# Substitutions in a minibinder against DNA polymerase III subunit chi

The binder covers a surface of DNA polymerase III subunit chi from Sphingomonadales that is built largely from loops, with parts of helices and strands between them. A tryptophan, a phenylalanine and a proline form a hydrophobic patch, and a nearby loop carries aspartates and a lysine. All structures and outcomes here are computed, so each verdict is a prediction about the interface rather than a measured affinity.

Target sequence: MRVDFYQLQRDPAPYVLPQLAQKILEAGERLHIKCADAPLCHQISDRLWTQIKSSFLPNCHAQDDDAAKTPIVISPDGQNINGANLIALADGVWDALAMQYARVLFLFLPEQIDNARATWRELDGENIEKHYWKQLDGKWVKGP

Starting binder, 90 residues: EIIKLTLTDVDEEAAEIIVRRFKKHFLKRQGGGKEKYKIRVVVKQKGVKEPFVEDGEASSEELEELILKLFKKAVKKLRKRKKEEEEEEQ

The two are predicted to dock like this:
């Protein structure tokens, strides 16, 4: 099991998720995206469809009838209705439910760093592969 | 420019729904018209190294039909590959 910590800077989760999601779909994997805020969920969905000019990333919301069959599903509760191996926590809120997935993408804003670091230390006791990424000048740089 | 739609781990029923959503967002972004667009459908499935790729060209009015045709063609190739791999493992 693997957890990637993504420290955001300028670009919020809807702006960074499309590139991550594209790589996930190209690897043959499904993705679940957990986000408790409905406006943020809609922004994420819109960006997945539109942000990468030559690439459309199929997605829907958990309440949609076809959610179980969709490669990318966005939900407020993170329930794995589309059978994904990967979950993105898009609003900087850690949820232990994410431990049921094989890989977690934990996205958080600068004001959430203290909570993310507390989560990092908490996972030290879980025998989990962890990686820390920082966004610098629009690029992902591996952190300490 | 080729417009790519990646259909990972998607069956035919799901593809029909996804293509309708794709068209809705595509028309909002590109507008309608009689222009022809180059479309690439990429079918990727878990456990298969290479994606199956089919290209085509259609107007916005014909996009749904084209994409589903390309999807079915790609899935046929994927099923053939899986059958061959299963026979080799036995």
């Amino acid at each position: 099991m693997r957890v990637d910590f993504y420290q955001l800077q300028r670009d919020p989760a809807p702006y960074v998720l499309p590139q991550l999601a594209q790589k996930i779909l190209e690897a043959g994997e499904r993705l679940h995206i957990k986000c408790a805020d409905a406006p943020l969920c809609h922004q994420i969905s819109d960006r997945l469809w539109t942000q990468i000019k030559s690439s459309f990333l199929p997605n829907c919301h958990a309440q949609d009838d076809d959610a179980a069959k969709t490669p990318i599903v966005i939900s407020p509760d993170g329930q794995n209705i589309n059978g994904a191996n990967l979950i993105a926590l898009a609003d900087g809120v850690w949820d232990a439910l994410a431990m049921q997935y094989a890989r977690v993408l934990f996205l958080f804003l600068p004001e959430q760093i203290d909570n993310a670091r507390a989560t990092w230390r908490e996972l030290d006791g879980e025998n989990i592969e962890k990686h820390y990424w920082k966004q610098l000048d629009g690029k992902w740089v591996k952190g300490p | 420019e080729i417009i790519k739609l990646t259909l990972t781990d998607v069956d035919e029923e799901a593809a029909e729904i996804i293509v309708r959503r794709f068209k809705k967002h595509f028309l909002k972004r590109q507008g309608g018209g009689k222009e022809k667009y180059k479309i690439r459908v990429v079918v990727k499935q878990k456990g298969v190294k290479e994606p199956f790729v089919e290209d085509g060209e259609a107007s916005s009015e014909e996009l749904e039909e084209l994409i589903l045709k390309l999807f079915k063609k790609a899935v046929k190739k994927l099923r053939k590959r899986k059958k061959e791999e299963e026979e080799e493992e036995q």

The binder's first strand makes backbone hydrogen bonds with target Ser54 and Phe56, while its first helix lies across target Trp49 and Phe56 and reaches the charged loop. Each variant is made from the current lead, initially the starting design, and compared with it.

## Val53Glu

Binder Val53, in the third strand, has no persistent contact with the target. Relative to the current lead, Val53Glu is predicted to give a roughly equivalent binder. The glutamate finds no lasting partner either, which probably explains why its charge matters little. Valine stays.

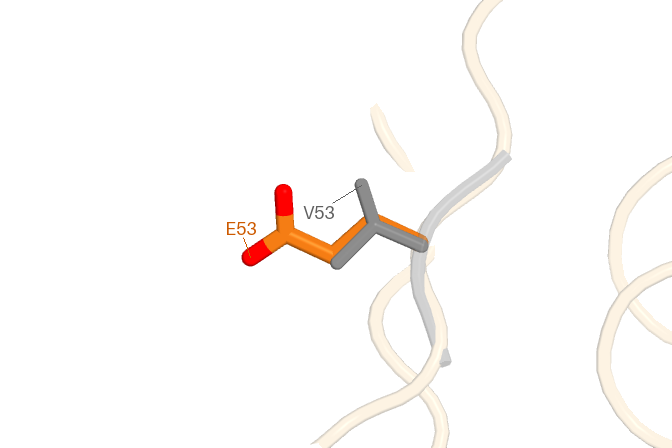
Binder Val53Glu, with the old side chain gray and the new one orange; target residues, blue in close-ups, are too distant to appear here. These views use one predicted model apiece and draw its polar contacts as dashes; the text counts only contacts that most of the models share.

## Arg21Tyr

Binder Arg21, in the first helix, rests against target Trp49 and forms salt bridges with target Asp64 and Asp66. For Arg21Tyr, the model indicates impaired binding.

Tyrosine contacts target Trp49, Cys60 and Asp64 and donates a hydrogen bond to the last. Elsewhere, first-strand contacts shift, and binder Glu13 comes close to the like-charged target Asp66. A neutral ring probably suits this acidic loop less well than a positive charge. Arginine is kept.

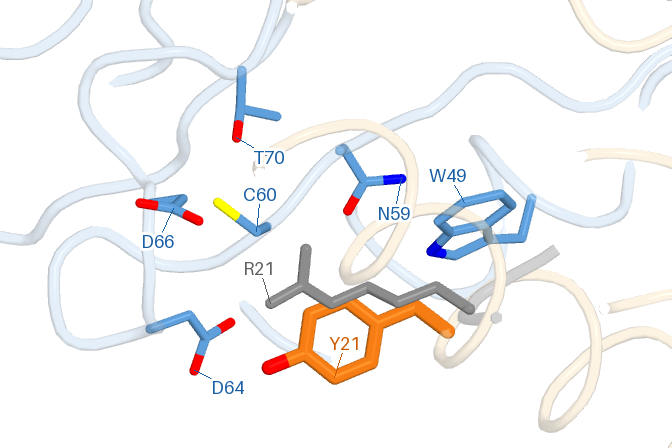
Binder Arg21Tyr with target residues including Trp49, Cys60, Asp64 and Asp66.

## Ala14Leu

Binder Ala14, early in the first helix, sits against target Lys69. The Ala14Leu variant shows a large loss in predicted affinity. The model cannot place it reliably on the target, so there are no new contacts to interpret. The helix may approach the target too closely here to admit a leucine, and alanine remains.

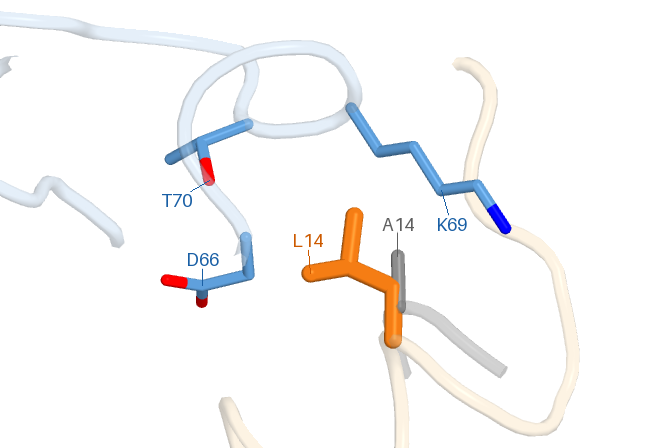
Binder Ala14Leu with target Asp66, Lys69 and Thr70.

## Thr8Val

Binder Thr8, at the end of the first strand, hydrogen-bonds to the backbone of target Leu25 and touches target Leu25, Gly28 and Glu29. Compared with the current lead, Thr8Val is predicted to make a better binder.

Valine lies against target Leu25, Gly28, Arg30 and Pro71, and its backbone hydrogen-bonds to that arginine. Binder Leu7 and Asp11 gain contacts with target Pro58 and Lys69 respectively, while losses include the salt bridge from binder Asp9 to target Arg30. Exchanging a hydroxyl for a methyl preserves the branched shape that suits a strand and may seat this segment better on nonpolar surface. This variant becomes the current lead.

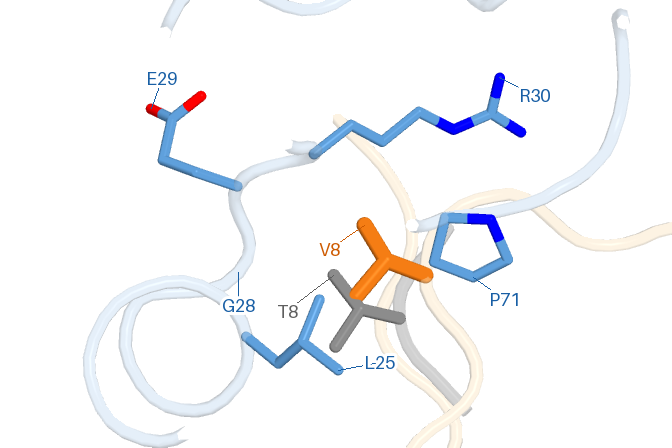
Binder Thr8Val with target Leu25, Gly28, Glu29, Arg30 and Pro71.

## Ile17Tyr

Binder Ile17, in the first helix, leans on target Asp66. Modelled binding is essentially unaltered by Ile17Tyr. The ring reaches target Asp65 as well as Asp66, but these acidic residues presumably offer little hydrophobic surface to reward the extra size. Isoleucine stays.

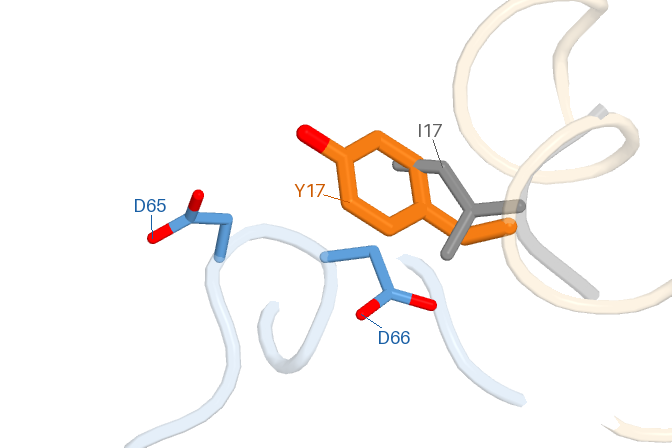
Binder Ile17Tyr with target Asp65 and Asp66.

## His25Phe

Binder His25, farther along the helix, lies against target Trp49. The His25Phe variant is about level with the current lead in predicted affinity. Phenylalanine touches target Asp46, Trp49 and Thr50, while binder Val8 loses contact with target Leu25 and binder Arg21 no longer rests on target Asp64. These changes may cancel, and the substitution is not adopted.

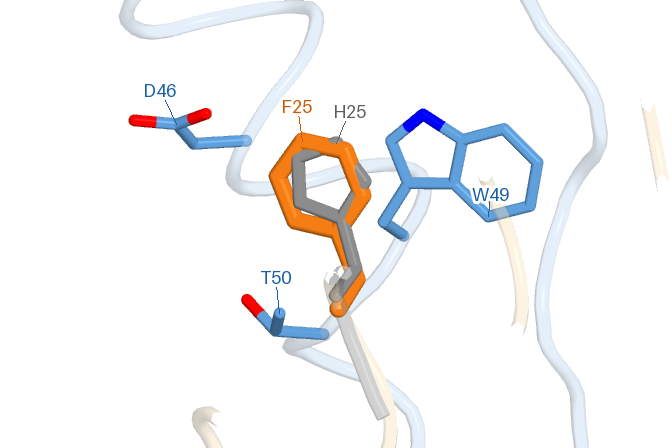
Binder His25Phe with target Asp46, Trp49 and Thr50.

## Phe22Asp

Binder Phe22, in the first helix, contacts both target Trp49 and Phe56. Relative to the current lead, Phe22Asp is predicted to make a far poorer binder. No dependable bound arrangement emerges. Aspartate removes a ring from an aromatic cluster and introduces a charge that is costly to bury, either of which could account for the result. Phenylalanine is retained.

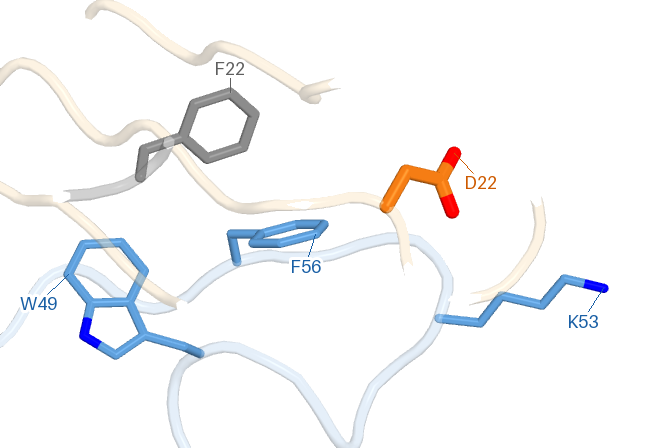
Binder Phe22Asp, laid onto the earlier design's pose, with target Trp49, Lys53 and Phe56.

## Lys44Arg

In the current lead, binder Lys44 of the second strand hydrogen-bonds to the backbone of target Glu26 and touches target Gly28. For Lys44Arg, the model indicates improved binding.

Arginine makes the same contacts, so they do not explain the gain. Its broad guanidinium group may offer better geometry for bonding to a backbone carbonyl. The substitution joins Thr8Val in the current lead.

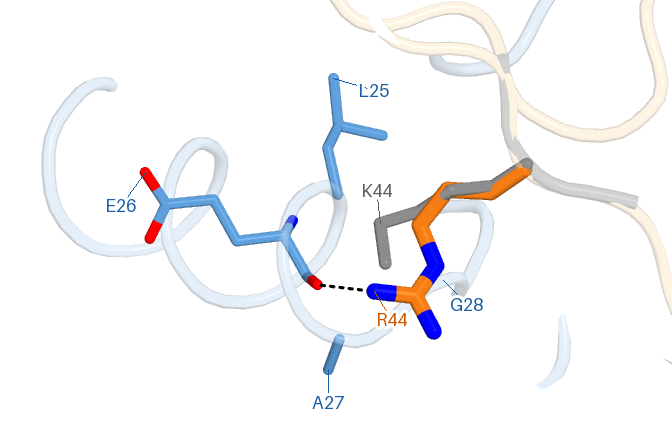
Binder Lys44Arg with target Leu25, Glu26, Ala27 and Gly28.

## His25Phe, revisited

Binder His25 now both touches target Trp49 and hydrogen-bonds to it. In this background, His25Phe leaves predicted affinity near parity. The phenyl ring again spans target Asp46, Trp49 and Thr50, and its wider contact may compensate for the missing hydrogen bond. Histidine stays.

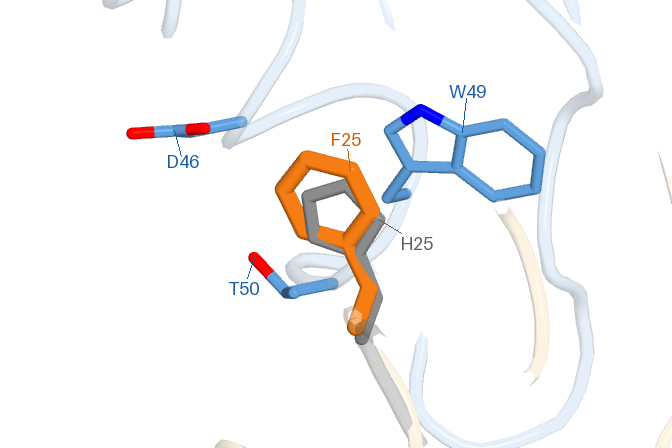
Binder His25Phe beside target Asp46, Trp49 and Thr50.

## Leu5Tyr

Binder Leu5 extends from the first strand onto target Phe56 and Pro58. Against the current lead, Leu5Tyr is expected to give a much poorer binder. Tyrosine touches the same two residues, so the contacts alone leave the loss unexplained. A rigid ring with a polar tip may fit badly in a space that suits leucine, which is kept.

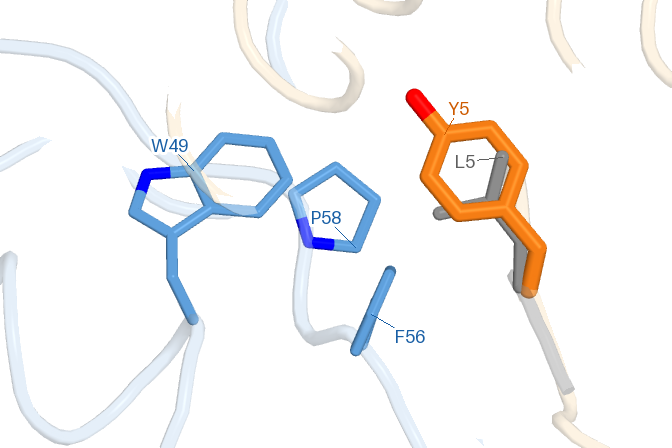
Binder Leu5Tyr with target Trp49, Phe56 and Pro58.

## Glu13His

Binder Glu13, near the start of the first helix, forms a salt bridge with target Lys69. The model returns about the same binding for Glu13His.

Histidine instead hydrogen-bonds to target Asp66. Binder Arg21 gives up both salt bridges and gains a hydrogen bond to the backbone of target Asp65. The charged loop thus appears to accept more than one polar network. Glutamate remains.

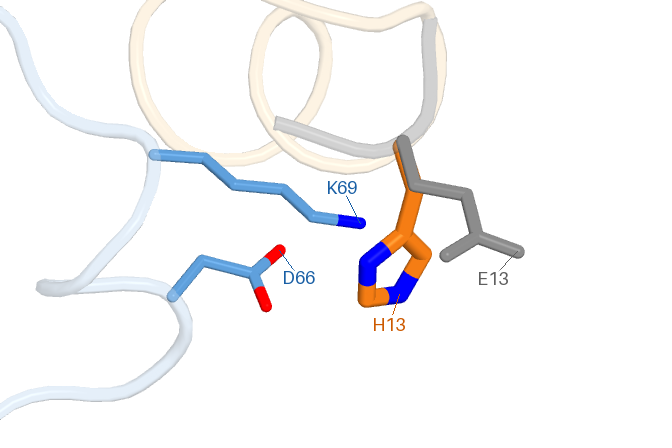
Binder Glu13His with target Asp66 and Lys69.

## Lys4Gln

Binder Lys4, in the first strand, forms a salt bridge with target Glu26 and pairs backbone to backbone with target Ser54 and Phe56. The Lys4Gln variant roughly matches the current lead in predicted affinity. Glutamine loses the salt bridge but keeps the pairing, suggesting that the main chain matters more here than the charge. Lysine stays.

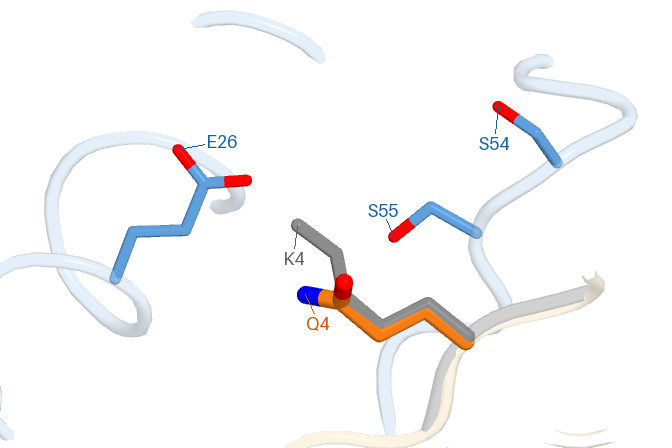
Binder Lys4Gln with target Glu26, Ser54 and Ser55.

## Arg21Tyr, revisited

With Val8 and Arg44 in the binder, its Arg21 still contacts target Trp49 and pairs with target Asp64 and Asp66. Relative to this lead, Arg21Tyr is predicted to make a far poorer binder.

Tyrosine now touches only target Trp49. Since Glu13His loses the same salt bridges at no evident cost, the likely problem is broader: this position no longer offers the acidic loop either a nearby positive charge or a hydrogen bond. Arginine is retained.

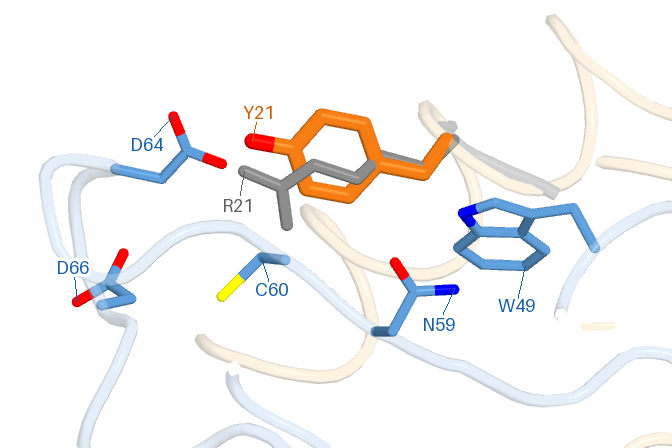
Binder Arg21Tyr with target Trp49, Asn59, Cys60, Asp64 and Asp66.

## Ile2Gln

Binder Ile2, just before the first strand, only grazes target Ser54. Computed binding for Ile2Gln is about unchanged. Glutamine makes the same glancing contact, consistent with a peripheral position that contributes little. The substitution is not carried forward.

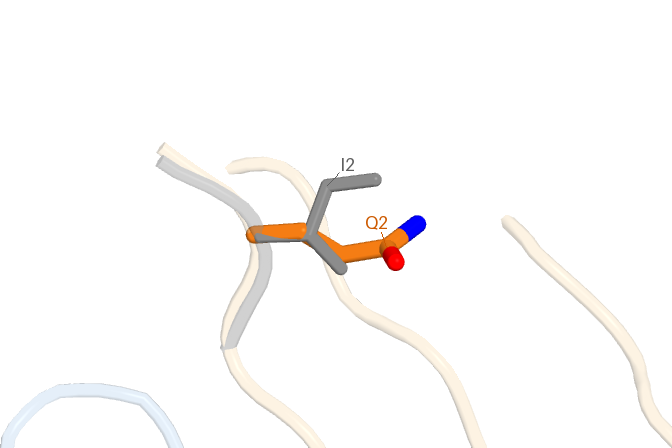
Binder Ile2Gln, with no target residue near enough to be drawn.

## Asp11Thr

Binder Asp11, in the loop between the first strand and helix, lies against target Lys69 and forms a salt bridge with it. The Asp11Thr variant loses predicted affinity. Threonine scarcely reaches the lysine, and the missing charge pair is the likely cause. Aspartate is kept.

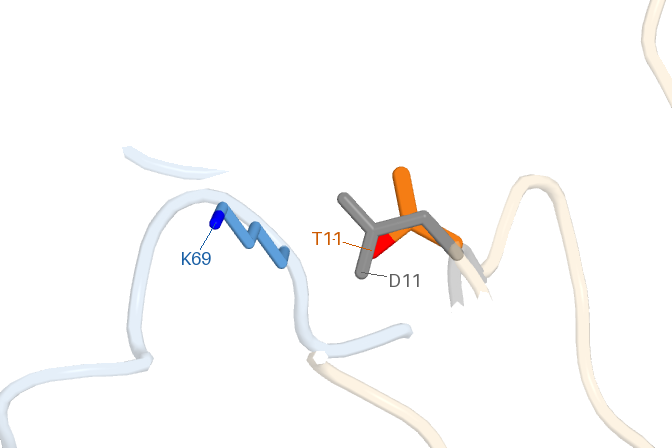
Binder Asp11Thr with target Lys69.

## Val10Gln

Binder Val10, in the same loop, rests on target Pro71. Compared with the current lead, Val10Gln is predicted to give a much poorer binder. Its placement on the target is too uncertain for contacts to be read. A long, polar side chain is probably a poor replacement for a compact, nonpolar one against the proline ring. Valine remains.

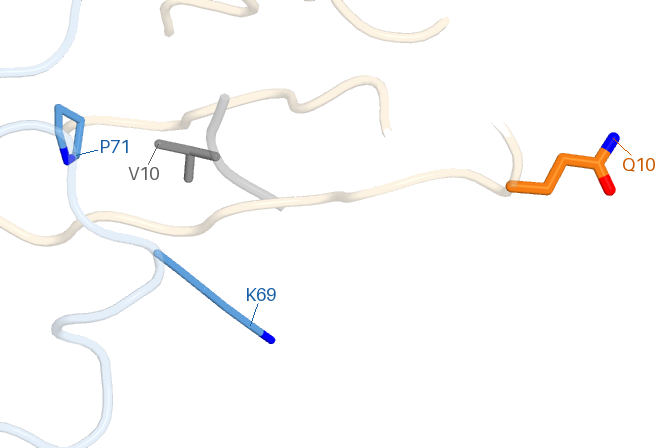
Binder Val10Gln, laid onto the earlier design's pose, with target Lys69 and Pro71.

## Phe26Ile

Binder Phe26, in the first helix, contacts target Phe56. For Phe26Ile, the model indicates essentially unaltered binding. Isoleucine keeps the contact, while binder His25 gains one with the same target ring and binder Leu5 loses its own. Hydrophobic character seems sufficient here without aromaticity. The current lead keeps phenylalanine.

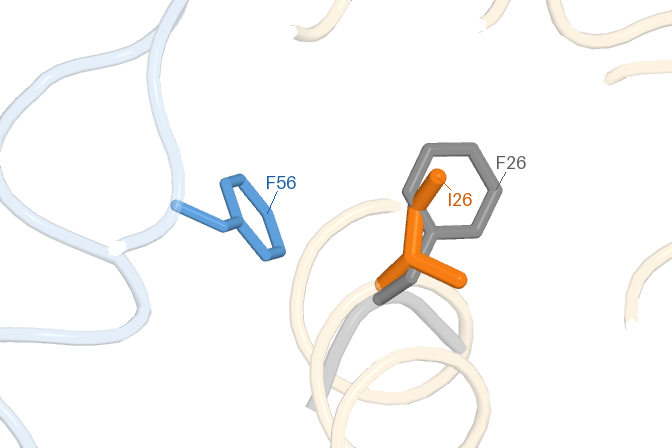
Binder Phe26Ile with target Phe56.

## The final design and the target's preferences

The best design carries Thr8Val and Lys44Arg. It is predicted to bind far better than the starting design, and its interface is modelled with confidence.

Final sequence: EIIKLTLVDVDEEAAEIIVRRFKKHFLKRQGGGKEKYKIRVVVRQKGVKEPFVEDGEASSEELEELILKLFKKAVKKLRKRKKEEEEEEQ

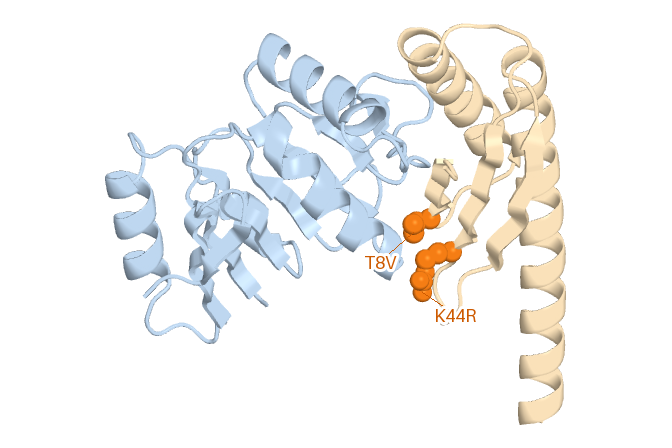
The whole final complex, with the target pale blue, the binder pale orange and the side chains that differ from the start as orange spheres.

The predictions favor a binder that covers target Trp49, Phe56 and Pro58 with well-fitted hydrophobic side chains, notably binder Leu5 and Phe22. Near target Pro71, they favor compact, nonpolar valines at binder positions 8 and 10. Along the charged loop, they prefer a small residue at binder position 14, binder Asp11 opposite target Lys69, and binder Arg21 facing target Asp64 and Asp66. At binder position 44, arginine is preferred to lysine beside the backbone of target Glu26.

Binder positions 2, 4, 13, 17, 25, 26 and 53 each tolerate the one replacement tried, although the backbone pairing at position 4 is never removed and may still matter. The changes to avoid in the binder, according to the predictions, are aspartate in the aromatic cluster at 22, a long polar side chain at 10, the added bulk of tyrosine at 5 or leucine at 14, and neutral replacements such as threonine at 11 or tyrosine at 21.